The target was D-ribose pyranase from Eubacteriales.

Target sequence: MKKDGILNRNLINAIADMGHTDIMIIGDVGVPIKDEKQRIDLAISEDLPSVGKVLELIMDEMIYEKVIVAEEQKLYNPLHFKNVSELSKRCKVDTMSHEDLFSTYLSKAKYIVRTGGFEPWGNVVLVAGIDAWKWFQKEGVITPDYYEERASFEE

Starting minibinder sequence: DELSREERADLAEWIYEQDDDYALYYAARRAVERGPEPFDYYLSQYAALSGETVEEVKERFRERQ

A model of the two together, with the target as the first chain:
């Protein structure tokens, strides 16, 4: 695990509260948040903090098994897509349409982290994982086949 | 169909009157200058809160009197 770089209490608490398969969205300045219980609001000013910086800090501290972005990000904001893809050490970045991303994940998210990011199509969906490698290192534990890829990932 | 630059600016103002979200308003207003596609992205974020499509928001705007 990388060193703890996050000092914001609400974000630290949100990460600690993420169970396996829970969803967190890291969004730009305009990310819609309908249920105020989802809100982790970090925005101060334009790109302060940026989506990419907040994402980097979260990915260093939270175990994730899926990363999903809009296909429109890949097409129309490719520098941001490249950065998200490079930050995602644990899995490949999947895509879906922006409309489908919103209809699928906005209401399901446990937390939506609002940044100051000016990143069109820049929202990132994280699905929380487990540390399968450490779970299955205990003597006598047998790794189920459906965890094999995740259990082979080492920090 | 396609909103003019002035109409996009008016729409951003109208949304701010509805939602009172200065940050979304600020981002949308800056996007007015960059063209219809970046503007529609921020409009889609507002539309998601209201359960509408971007086109439904535009239609409501056109009929606002």

No experiments stand behind these structures or binding outcomes; all are computed predictions.

## Design 1: R30K

R30K was predicted to leave affinity about the same as in the starting design, which remained the parent, the best design so far. Arg30, in the binder's second helix, formed a salt bridge with target Glu46 and lay against target Phe118. Lysine kept both contacts, suggesting that either long, positive side chain could serve. Elsewhere, binder Asp21 gained a salt bridge with target Arg114.

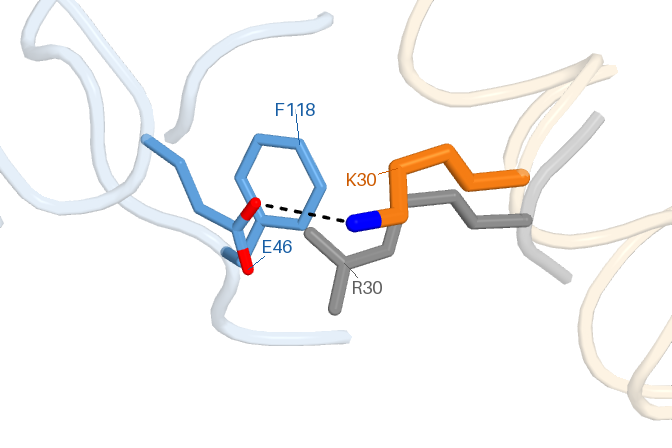
R30K is shown with the old side chain in gray, the new one in orange, and target Glu46 and Phe118 in blue. The close-ups each come from a single predicted structure, whose polar contacts are dashed; the description keeps to bonds found in a majority of the models.

## Design 2: Q45Y

The predicted effect of Q45Y on binding was unfavorable, and the parent was kept. From the binder's third helix, Gln45 had hydrogen-bonded to target Asp28 and the Val31 backbone while touching Gly30, Pro32 and Phe102. The variant could not be placed reliably on the target, so its contacts were unknown, but a rigid ring may have been too bulky here.

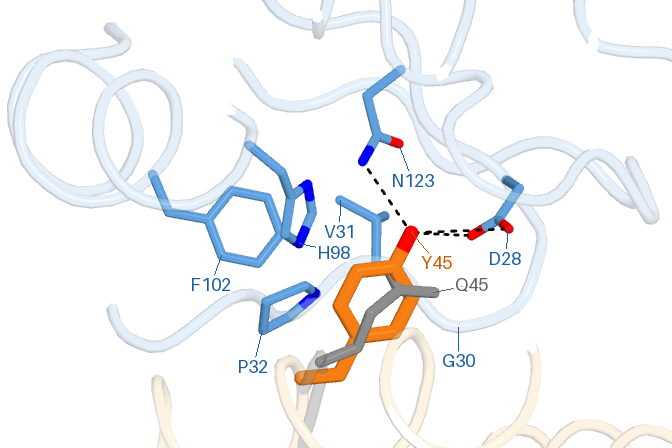
Q45Y is shown among target Asp28, Gly30, Val31, Pro32 and Phe102.

## Design 3: S44N

In the modelled complex, the S44N variant bound less favorably than the parent and was dropped. Binder Ser44, in the third helix, had made a hydrogen bond to target His98. No dependable structure emerged for the variant; possibly the longer amide could not reproduce the geometry of the short hydroxyl.

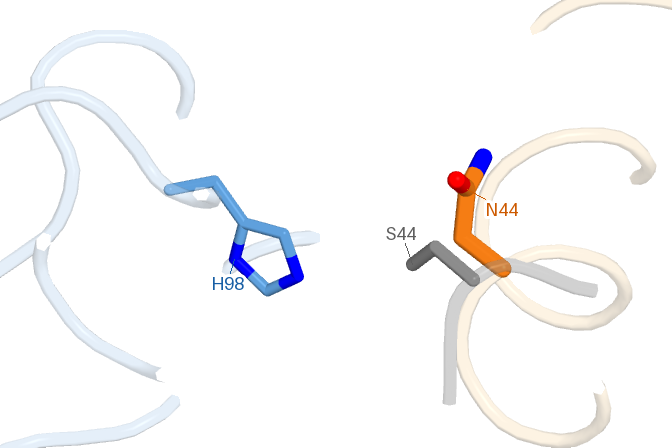
S44N is shown beside target His98.

## Design 4: Y26F, Y41F, Q45H

Together, Y26F, Y41F and Q45H were predicted to reduce affinity and were not kept. Binder Tyr26 had rested against target Phe118, while binder Tyr41 hydrogen-bonded to target Asp28 and Asn123. Phenylalanine lacks the hydroxyl for those bonds, and histidine differs in reach from binder Gln45. The variant's placement was uncertain, and no single substitution could be blamed.

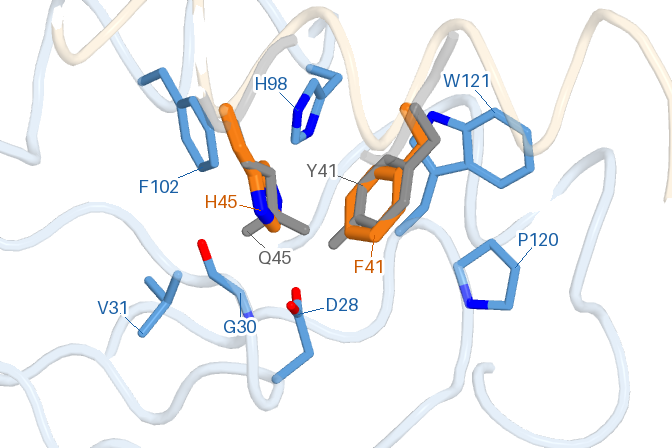
Y41F and Q45H are shown with target Asp28, His98, Phe102, Pro120 and Trp121.

## Design 5: Q45S

The computed effect of Q45S on binding was strongly favorable, and this design became the parent. Serine gave up glutamine's contacts with target Asp28, Val31 and Phe102, stayed against Pro32, and hydrogen-bonded to the Gly30 backbone. Binder Tyr42 now bonded to target Asp28, and binder Glu37 and Pro38 met target Trp121, although binder Ala48 lost touch with target Phe102. The smaller side chain probably let the third helix settle differently, so that its neighbors gained more than was lost.

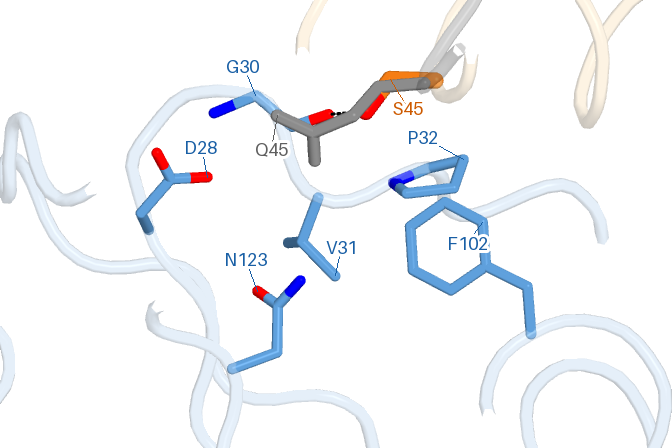
Q45S is shown among target Asp28, Gly30, Val31, Pro32 and Phe102.

## Design 6: R34H

The R34H variant was modelled to bind about as favorably as the parent and was not adopted. Binder Arg34, in the second helix, had only grazed target Pro120, and histidine made no lasting contact, so little seemed to depend on this position. Elsewhere, binder Tyr42 came to lie against target Asp28.

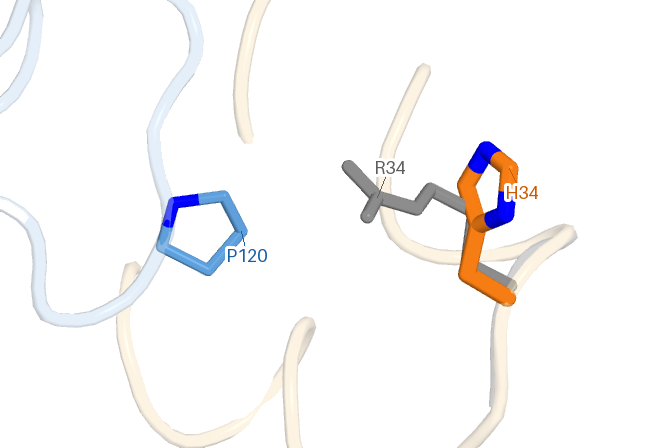
R34H is shown near target Pro120.

## Design 7: Y41R

Y41R was predicted to reduce affinity sharply and was discarded. Binder Tyr41, in the third helix, had fitted against target Asp28, His98, Pro120 and Trp121 while hydrogen-bonding to Asp28 and Asn123. The variant had no reliable placement. Arginine can donate hydrogen bonds, but its flexible, charged chain presumably could not replace a flat ring with a precisely held hydroxyl.

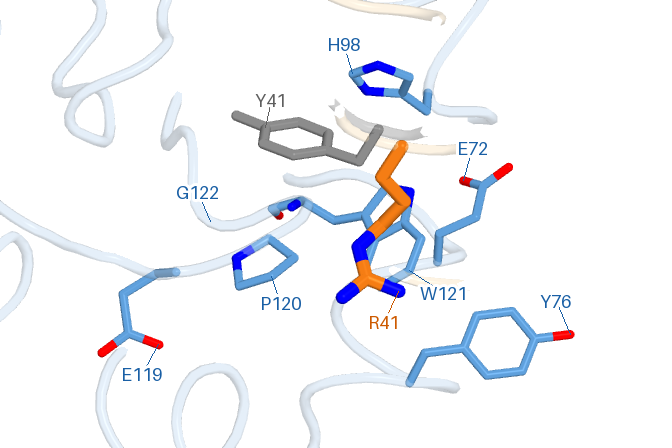
Y41R is overlaid on the parent's pose with target His98, Glu119, Pro120 and Trp121.

## Design 8: A27Y

The predicted effect of A27Y was strongly unfavorable, so the parent stood. Binder Ala27, in the second helix, had only brushed target Val29 and Phe118. The new contacts could not be established, but there may have been no room for a ring. A light contact need not mean free space.

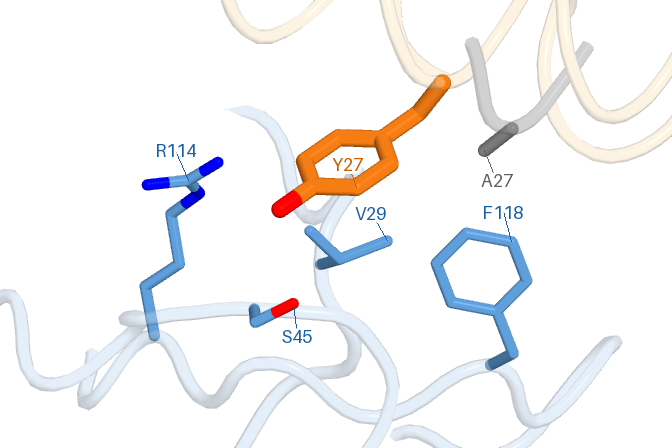
A27Y is shown with target Val29, Arg114 and Phe118.

## Design 9: Y41N, S44I, S45I

The variant carrying Y41N, S44I and S45I was computed to bind far less favorably than the parent and was dropped. It lacked the binder's Tyr41 ring and the serine hydroxyls that had bonded to target His98 and the Gly30 backbone. Branched isoleucines may also have crowded the third helix's binding face, but the uncertain structure could not distinguish these causes.

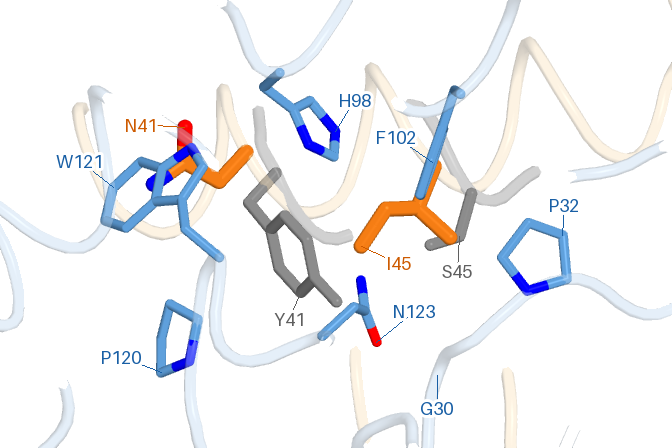
Y41N and S45I are overlaid on the parent's pose with target Gly30, Pro32, His98 and Trp121.

## Design 10: Y41Q, Y42R, A48L

Y41Q, Y42R and A48L together were predicted to weaken binding greatly and were not retained. Binder Tyr42 had bonded to target Asp28 and touched Gly30 and Pro120, while binder Ala48 sat against target Pro32. No trustworthy complex resulted. Removing both tyrosines that engaged target Asp28 was a plausible cause, though the larger leucine could also have contributed.

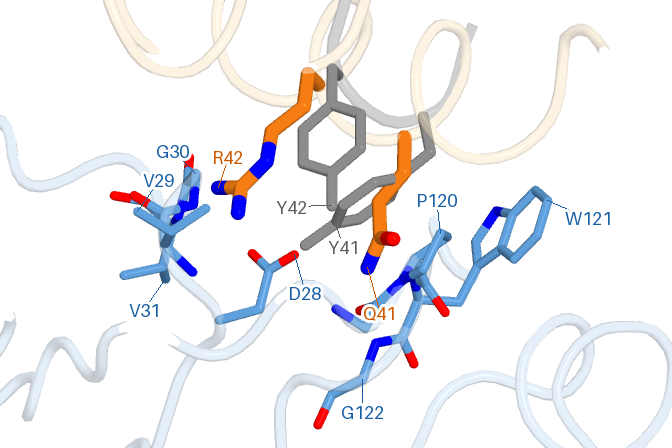
Y41Q and Y42R are overlaid on the parent's pose with target Asp28, Gly30, Pro120 and Trp121.

## Design 11: Y26R, S44R, L49F

The computed effect of Y26R, S44R and L49F was strongly unfavorable, and the parent was kept. Binder Tyr26 had contacted target Phe118, binder Ser44 had bonded to target His98, and binder Leu49 had lain along target Pro32, Ile33 and Lys34. Added bulk or charge may have disturbed this fit, but the variant's position was unresolved and the effects inseparable.

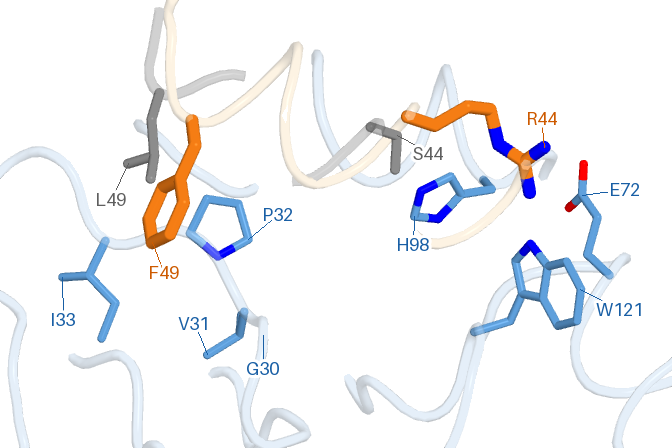
L49F and S44R are overlaid on the parent's pose with target Pro32, Ile33 and His98.

## Design 12: R30E, Y41N, L49F

With R30E, Y41N and L49F, the modelled variant bound far less favorably and was set aside. Glutamate put a negative charge where binder Arg30 had paired with target Glu46, asparagine removed the binder's Tyr41 ring, and phenylalanine enlarged the side chain beside target Pro32. Any of these could have mattered, and the new contacts remained undetermined.

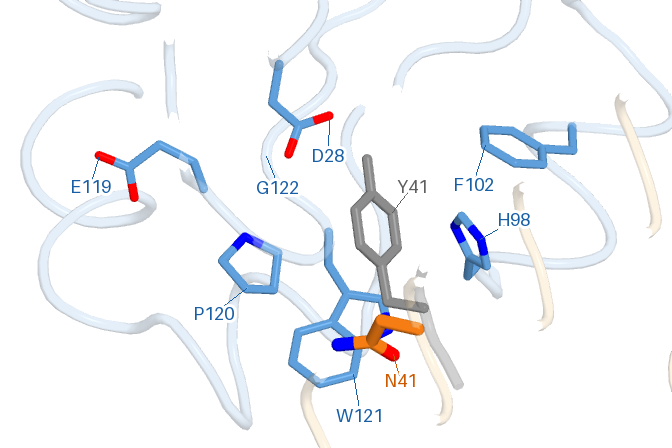
Y41N is overlaid on the parent's pose with target Asp28, His98, Pro120 and Trp121.

## Design 13: A23G, P38V, Q65R

A23G, P38V and Q65R together were predicted to enhance affinity, and all three passed into the new parent. In the binder's third helix, Val38 touched target Pro120 as well as the Trp121 that proline had reached. Binder Gly23, like alanine, only skimmed target Val29 and Arg114, and the binder's terminal residue 65 made no steady contact in either form.

Elsewhere, binder Leu24 met target Gly30, binder Tyr42 settled against target Asp28, and binder Tyr26 traded target Phe118 for a hydrogen bond to Glu46. Binder Glu37 left target Trp121, and binder Ser45 lost its bond to target Gly30. Valine's broader nonpolar contact may have helped, but it was never tested alone.

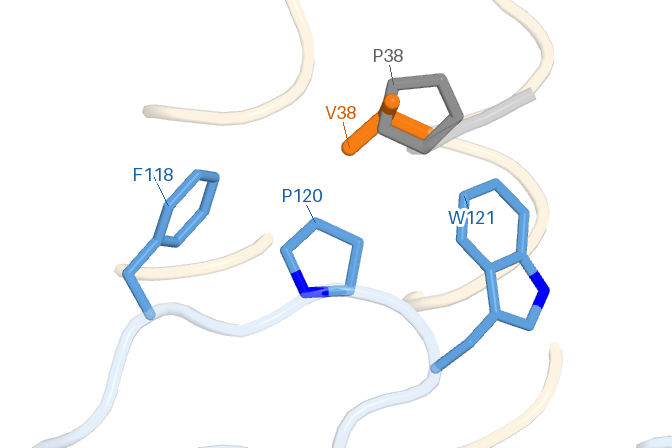
P38V is shown with target Phe118, Pro120 and Trp121.

## Design 14: V38P, S45D, S50T

The predicted effect of V38P, S45D and S50T was strongly unfavorable, and none was kept. Proline replaced the valine that had reached target Pro120, while binder Ser50 had made no regular contact. Aspartate replaced binder Ser45 beside target Pro32 and might have been repelled by nearby target Asp28, although no reliable structure supported this inference.

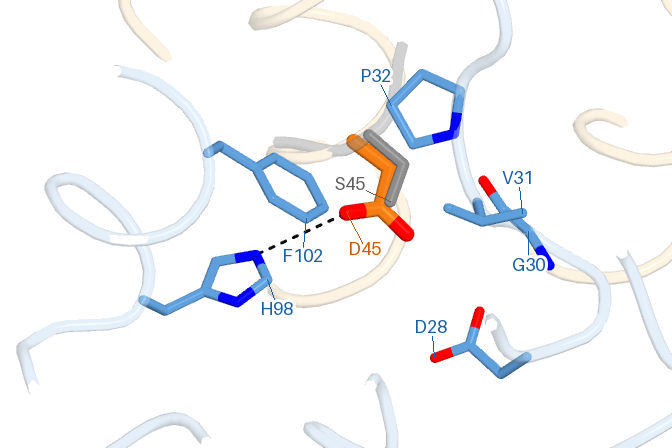
S45D is shown among target Asp28, Gly30, Pro32 and Phe102.

## Design 15: R30F

In the modelled complex, R30F bound far less favorably than the parent and was rejected. Phenylalanine still touched target Phe118 but could not form the salt bridge with Glu46. Binder Tyr26 shifted from target Glu46 back to Phe118, and binder Tyr42 lost its contacts with target Asp28. Since lysine had been tolerated, positive charge appeared to matter here beyond nonpolar contact.

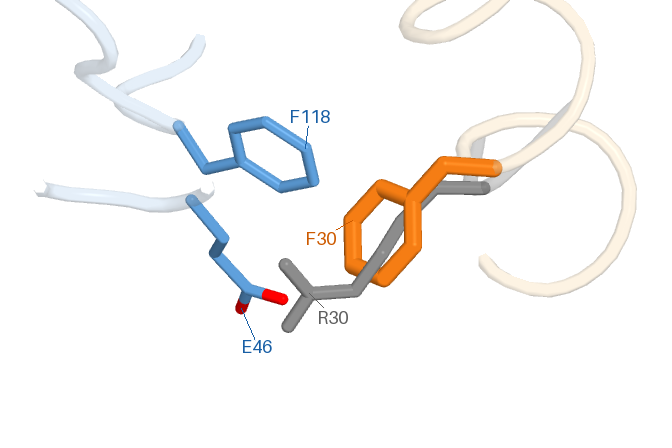
R30F is shown with target Glu46 and Phe118.

## Design 16: R30H, Y42M, A48E

R30H, Y42M and A48E together were predicted to reduce affinity greatly, leaving the parent unchanged. Mostly neutral histidine would pair poorly with target Glu46, and methionine lacks the hydroxyl that had bonded to target Asp28. Glutamate brought charge where binder Ala48 had met the target's nonpolar Pro32 and Phe102. With the complex poorly defined, each explanation remained tentative.

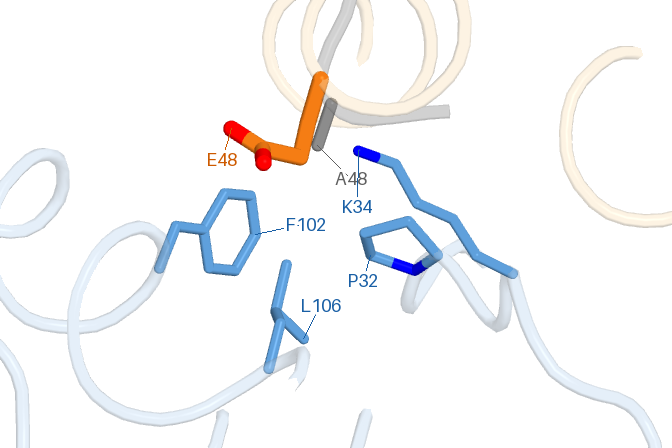
A48E is shown with target Pro32, Lys34, Phe102 and Leu106.

## Design 17: L49Q

The computed effect of L49Q on binding was unfavorable, so leucine stayed. Binder Leu49, in the third helix, had rested against target Pro32 and Ile33. Glutamine kept the first contact and exchanged the second for a hydrogen bond to the Ile33 backbone. That bond perhaps did not repay the lost nonpolar contact and the cost of stripping water from an amide.

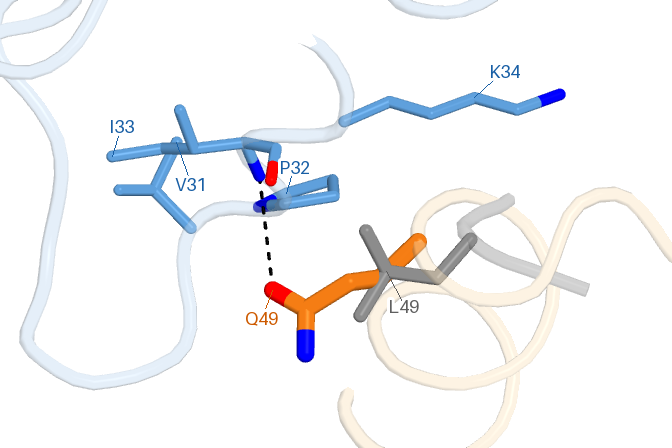
L49Q is shown with target Val31, Pro32, Ile33 and Lys34.

## The final design

Design 13 was the best overall. It carried A23G, P38V, Q45S and Q65R and was predicted to bind far better than the starting design, with a confidently modelled interface.

Final sequence: DELSREERADLAEWIYEQDDDYGLYYAARRAVERGPEVFDYYLSSYAALSGETVEEVKERFRERR

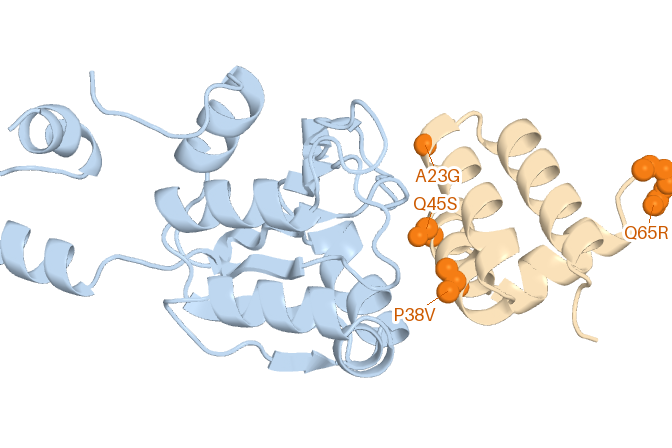
The final complex is shown with the target in pale blue, the binder in pale orange, and side chains changed from the start as orange spheres.

In the binder's third helix, the predictions favored tyrosines at 41 and 42, both bonding to target Asp28, with the ring at 41 against target His98, Pro120 and Trp121. They also favored small, neutral serines at binder positions 44 and 45, facing target His98 and Pro32, and nonpolar leucine at 49. Binder Val38 and Ala48 supplied further nonpolar contacts, although these positions, like 42, were varied only in combination.

In the binder's second helix, the predictions favored a small alanine at 27 and arginine or lysine at 30 to pair with target Glu46. On the binder, they argued against bulk at 27, 44 or 45, a polar amide at 49, replacing Tyr41, and removing the positive charge at 30.